Scientist: The target is muconolactone delta-isomerase from Actinomycetes: MEFLVRTENRLPADTPGQTRDQLRKAERERAMELRADGVLKRLWRVPGRNATIGLYEAEDPAALHDALTSLPMWPWMDVTVEPLATHPQER

The starting antibody Fv, numbered sequentially along each chain, is: VH: QVQLVQSGAEVKKPGSSVKVSCKASGYTFTDDYIHWVRQAPGQGLEWMGEIDPSDGYADYNQRFKGRVTITADESTSTAYMELSSLRSEDTAVYYCARTSYRGPPRIDIWGQGTLVTVSS VL: DIVMTQTPLSLSVTPGQPASISCRSSQSLATEGGKNFFHWYLQKPGQSPQLLIYEVSKRASGVPDRFSGSGSGTDFTLKISRVEAEDVGVYYCMQIKRLPNTFGQGTKLEIK

This is the structural model for those sequences.
């Protein structure tokens, strides 16, 4: 199944720089693993917001949840998920 | 065709700085990371850092922290690496390279290299 | 940091004979899905490095089928079934699973 996932980053603005850098590094590393495994297919930045849109492929909503919660930034993410179904014109 | 074209060779004195450019063409510059890798004469490859051109955020090898700055200019599709407080051991060829994230992550394209010579 | 250790560091091969280069990582390069963040690069004399094999075993565009890669986790091997004069250069393994990204020391391949 494919999912369109919007993530907004709520990391406090006063987070120490060293902590922010470590989290960004760990997030990048985990996202690369999800890309290699075909779970994370594409990412977009949202201009004007600290937000990302991702196209995910997972077996079911529970598998998607496991992928999202595995991201180091999870505790500070506001997440919106739109499950996608195959459109008849794609058959 | 995808290309990374770097600025020309430089001769620098100890204590100065150098800024090497890397112009990308043939793809959407903000889709892929740019890496900087150096190679001292007769030596192996040493990863210096990378940048995400979409937001300008760079990650550095801690061996260079405080001396290296990596930047990107989206309007010109150009990445830069600046190394400060140069020493003779910084004499090397400096490469830029691209990691594609379309499909399996991998460095697939390298610049031609820029020789930086640090001598008094 | 993940240390990448290549063996041998130098290799002299008679044309037409096979060659084998090993690379060991200090940590597993595998994902949960069984992919490995491991690549081989070739730097021919006077040239930039070029991608040779990606994801352990996939040949880059234009790479002859005499080149093959294998391995998983921490142990990886590059094989050349029949060495040709154009294969001369330095071979590097590389990991991109963790920052800082790291290379092996290089294996210099020469024709004898």

Colleague: All structures and binding effects here are model predictions, so experiments might show otherwise.

Scientist: Does heavy R102K with light G34A weaken binding?

Colleague: Yes, it is predicted weaker. Beforehand, heavy R102 has no stable contact and light G34 only grazes target D37. The variant cannot be placed reliably, so the cause is unclear, and the start remains the incumbent.

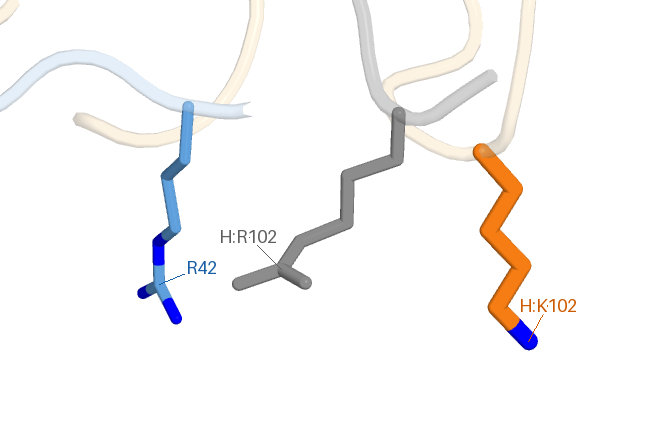
Heavy R102K is overlaid on the earlier pose near target R42, with the old side chain gray, the new orange and target residues blue. Only one of the repeated predictions is pictured each time, with dashes for its possible hydrogen bonds; some don't hold up in repeat predictions, and the text doesn't count them.

Scientist: What affinity change is expected from light E32S with light L99M?

Colleague: None to speak of, so neither is kept. Light S32 gives up a salt bridge to target R30, while light M99 preserves leucine's packing against target K25 and R28 and its backbone hydrogen bonds.

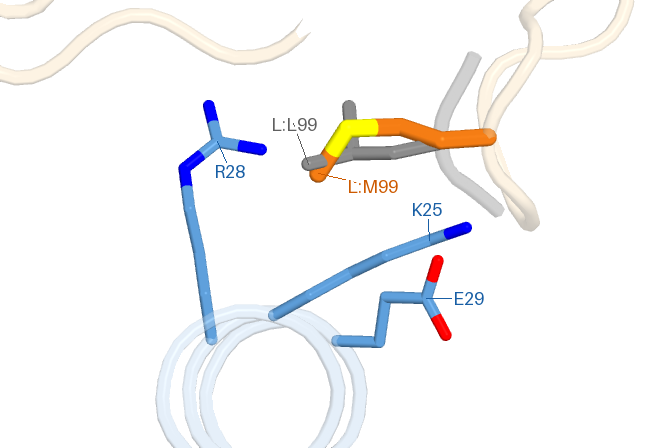
Light L99M is shown with target K25, R28 and E29.

Scientist: Does heavy D52S outperform the incumbent?

Colleague: No, they are predicted alike, and aspartate stays. Serine loses the salt bridge from CDR-H2 to target R24, perhaps tolerably because heavy D55 also pairs with that arginine.

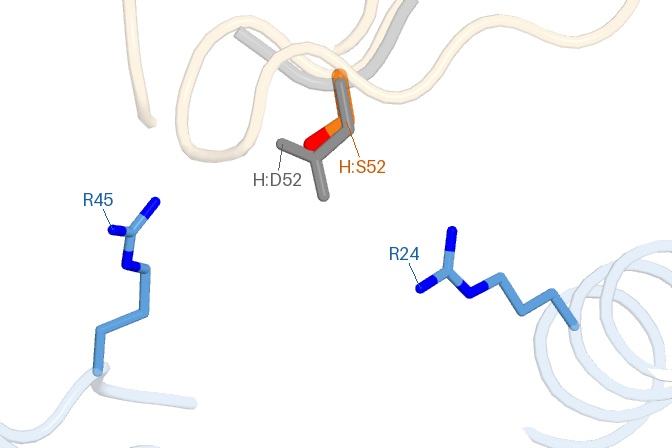
Heavy D52S is shown with target R24 and R45.

Scientist: Rate heavy S54N as positive, negative or null for predicted affinity.

Colleague: Null, most likely. Asparagine rests against target R45, which serine only brushes, but the added contact brings no evident benefit. Serine stays.

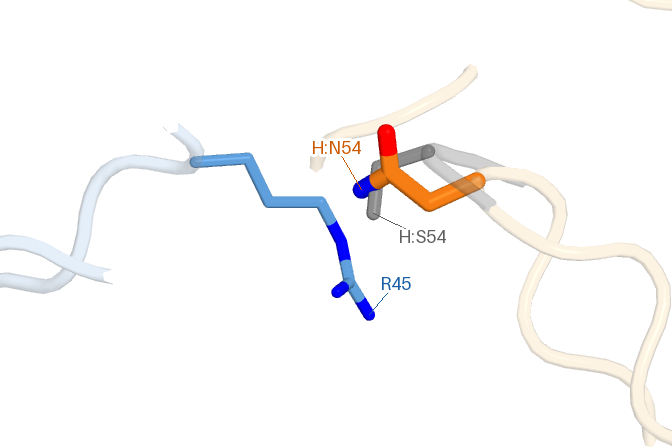
Heavy S54N is shown with target R45.

Scientist: Might heavy Y101L make this a weaker binder?

Colleague: Far stronger, in fact, by prediction, and it becomes the incumbent. In CDR-H3, tyrosine lies against target R35 and makes a backbone hydrogen bond to it. Leucine loses that bond but packs against both target M32 and R35. Heavy Y33 also reaches the methionine, and heavy P105 the arginine, suggesting that a smaller side chain lets a hydrophobic cluster close up.

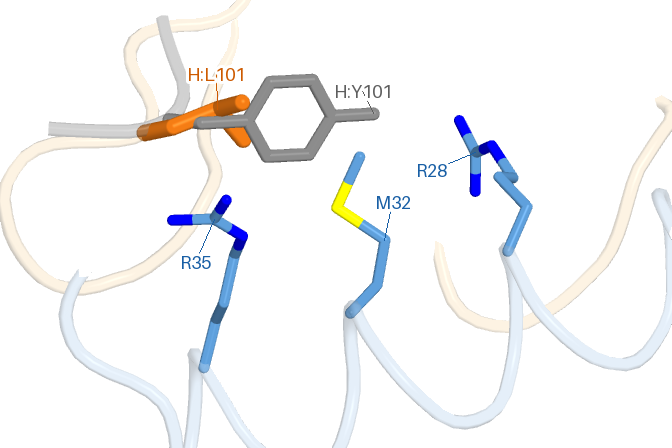
Heavy Y101L is shown with target R28, M32 and R35.

Scientist: What change is expected from heavy T99L?

Colleague: An increase in predicted affinity, so it is carried forward too. Threonine makes no lasting contact, whereas leucine reaches target M32, plausibly burying more of that nonpolar side chain. Elsewhere, heavy D52 gains a salt bridge to target R24 and heavy D55 loses its bridge to target R45.

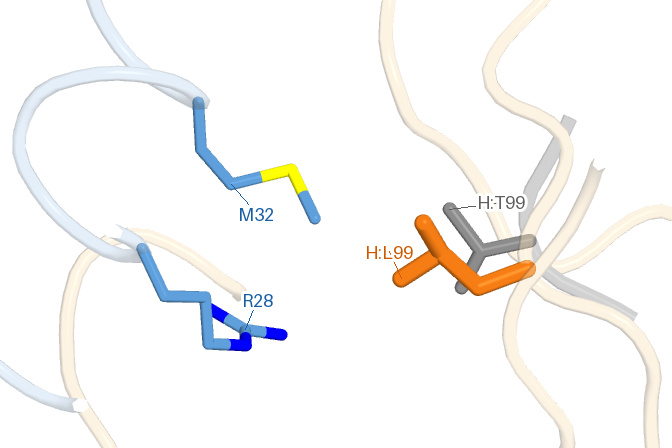
Heavy T99L is shown with target R28 and M32.

Scientist: Does heavy D55E with heavy P105Y beat the incumbent?

Colleague: No, it is predicted to bind far worse. Heavy E55 pairs with target R45 instead of R24. Heavy Y105 loses proline's contact with target A36, and heavy Y33 comes off target M32. Tyrosine may distort the loop, but the two replacements cannot be separated. Both are dropped.

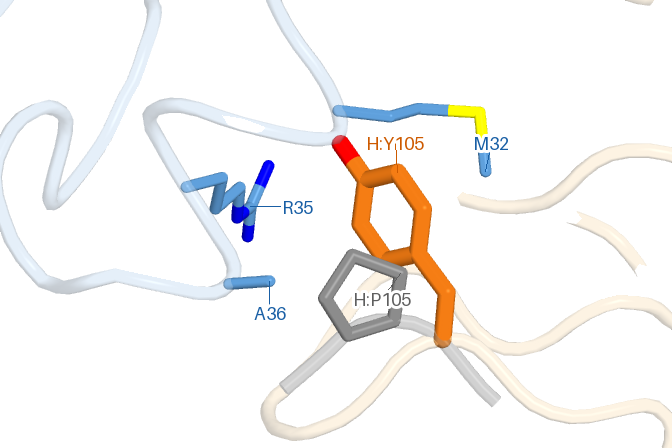
Heavy P105Y is shown with target M32, R35 and A36.

Scientist: How would you rate heavy H35D with light K35F?

Colleague: Most likely negative for modelled affinity, so the incumbent stands. Light F35 settles against target A36, which lysine only skims, but heavy D35 loses histidine's faint contact with target R28. Heavy Y33 also leaves target M32, and heavy E50 stops packing against target R28. Either replacement could be responsible.

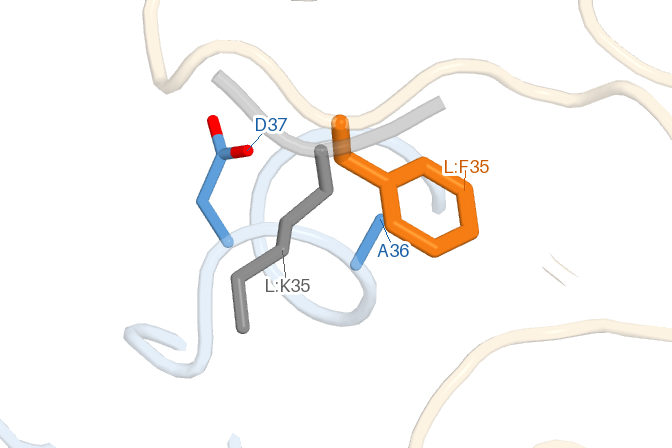
Light K35F is shown with target A36 and D37.

Scientist: Does light L99M on its own weaken the incumbent?

Colleague: Not weaker, just equivalent in the predictions. Leucine in CDR-L3 lies against target K25 and R28, with a backbone hydrogen bond to target E29. Methionine here merely grazes the arginine, so the local contacts do not explain the tie. Leucine stays.

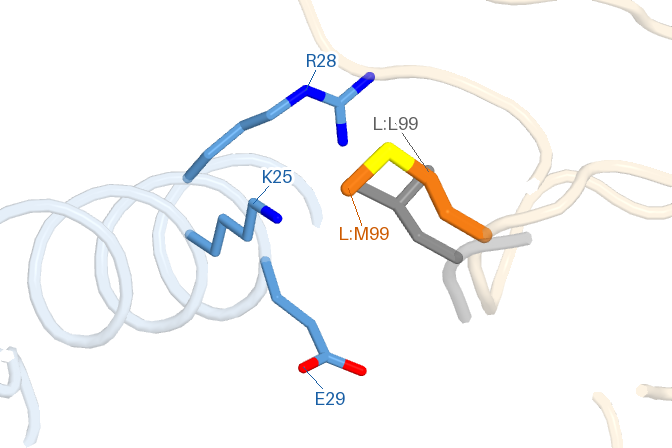
Light L99M is shown with target K25, R28 and E29.

Scientist: What is the expected affinity change for heavy L101F?

Colleague: A decrease, so it is set aside. Phenylalanine still touches target M32 and R35, but heavy Y33 loses the former and heavy P105 the latter. The rigid ring seems to displace its neighbours, and new salt bridges to target R45 do not compensate.

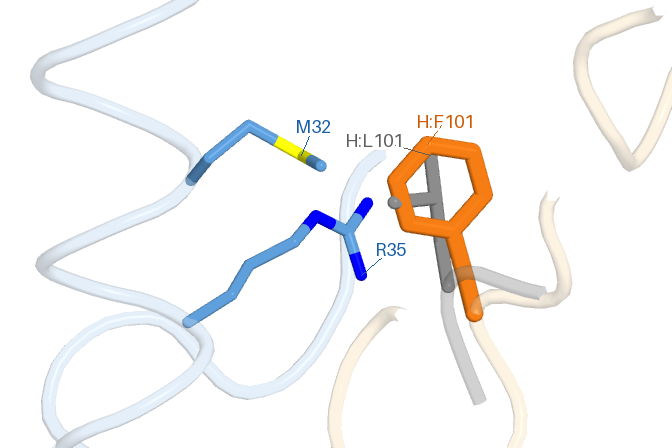
Heavy L101F is shown with target M32 and R35.

Scientist: Does heavy L101W outperform the incumbent?

Colleague: No, it is computed to underperform, and leucine stays. Tryptophan keeps the same partners, but heavy Y33 and heavy L99 both lose target M32. Tyrosine, phenylalanine and tryptophan all trail leucine, which suggests that fit matters more here than sheer hydrophobic surface.

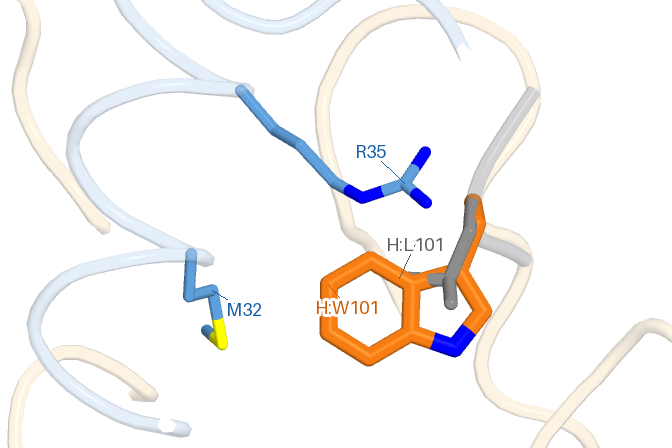
Heavy L101W is shown with target M32 and R35.

Scientist: Rate light T31H with light F37W.

Colleague: Strongly negative for predicted affinity, so neither is kept. In CDR-L1, light H31 shifts to target A36 and loses threonine's hydrogen bond to target D37. Light G33 loses its backbone bond to that aspartate too. Light W37 retains phenylalanine's contacts with target M32, E33 and A36. Extra bulk at either position could unseat the loop.

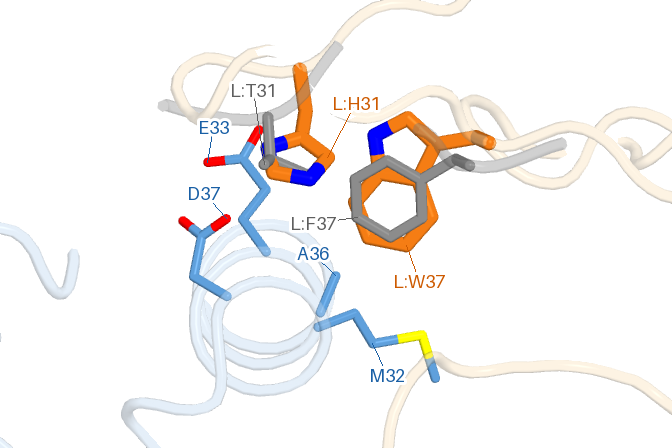
Light T31H and F37W are shown with target M32, E33, A36 and D37.

Scientist: I wonder whether heavy D55K weakens binding.

Colleague: It is predicted to be equivalent, so aspartate stays. Lysine gives up the salt bridge to target R24 and finds no lasting partner, and heavy D52 loses its bridge too. Heavy D59 pairs with that arginine instead, which may be why the charge reversal is tolerated.

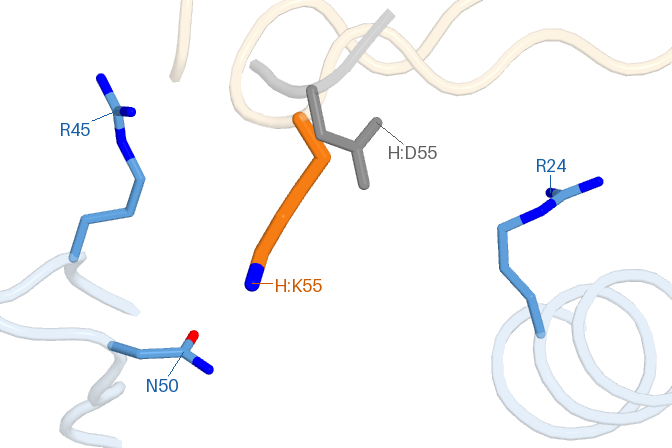
Heavy D55K is shown with target R24, R45 and N50.

Scientist: What affinity change is expected from light F37L with light V56A?

Colleague: An increase, and this variant becomes the incumbent. Light L37 releases target M32 but keeps target E33 and A36. Light K35 now packs against that alanine, and light R98 moves its salt bridge from target E29 to E33. Light position 56, in CDR-L2, does not engage the target consistently either way. The smaller leucine may seat CDR-L1 better, though no variant isolates it.

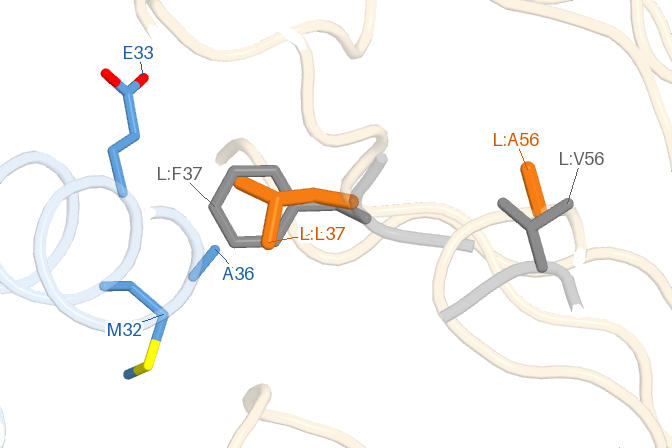
Light F37L and V56A are shown with target M32, E33 and A36.

Scientist: Does light T31R outperform the incumbent?

Colleague: No, it underperforms in the predictions, and threonine stays. Arginine loses the hydrogen bond to target D37 and puts a positive charge beside target R30, probably repelling it. Light E32 also loses its salt bridge to target R30, and light G33 its backbone bond to target D37.

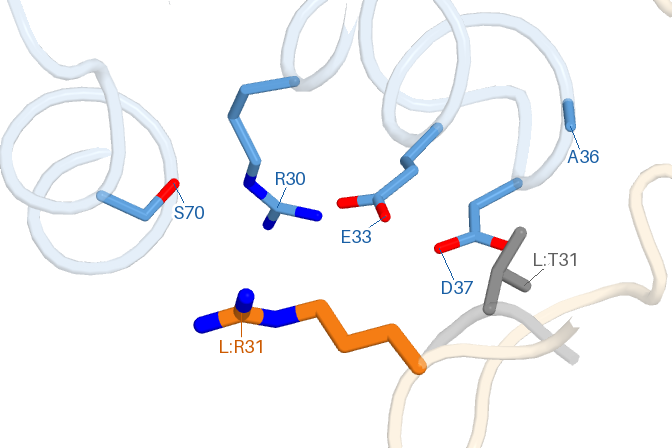
Light T31R is shown with target R30, E33, A36 and D37.

Scientist: Which design is best overall?

Colleague: The one carrying heavy T99L and Y101L with light F37L and V56A. Its interface is modelled with confidence, and it is predicted to bind far better than the start: VH: QVQLVQSGAEVKKPGSSVKVSCKASGYTFTDDYIHWVRQAPGQGLEWMGEIDPSDGYADYNQRFKGRVTITADESTSTAYMELSSLRSEDTAVYYCARLSLRGPPRIDIWGQGTLVTVSS VL: DIVMTQTPLSLSVTPGQPASISCRSSQSLATEGGKNLFHWYLQKPGQSPQLLIYEASKRASGVPDRFSGSGSGTDFTLKISRVEAEDVGVYYCMQIKRLPNTFGQGTKLEIK

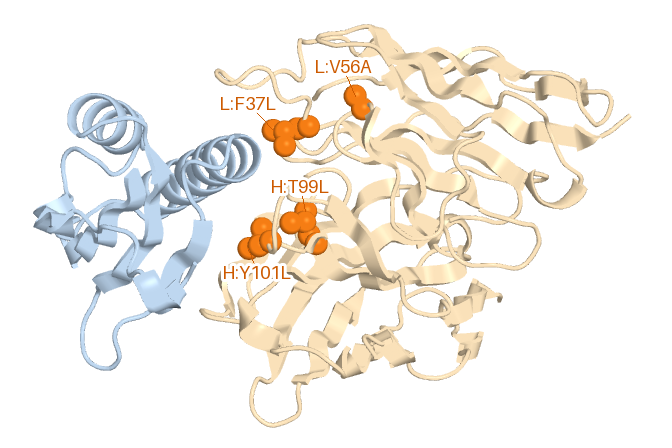
The final complex is shown with the target pale blue, the binder pale orange and side chains that differ from the start as orange spheres.

Scientist: So what does this target want from a binder?

Colleague: The predictions favor a snug nonpolar cluster on the helical face bearing target M32, R35 and A36, with leucines at heavy 99 and 101 alongside heavy Y33 and P105. They also favor leucine at light 37, at least together with light A56. Around this core, the small, polar light T31 and the backbone of light G33 hydrogen-bond to target D37, while heavy E50 pairs with target R28 and light R98 with target E33. Individual salt bridges from heavy 52, heavy 55 and light 32 appear dispensable.

The predictions argue against aromatic rings at heavy 101 and arginine at light 31, beside target R30. Larger side chains at heavy 105 and light 37 are suspect too, although each appears only alongside another replacement.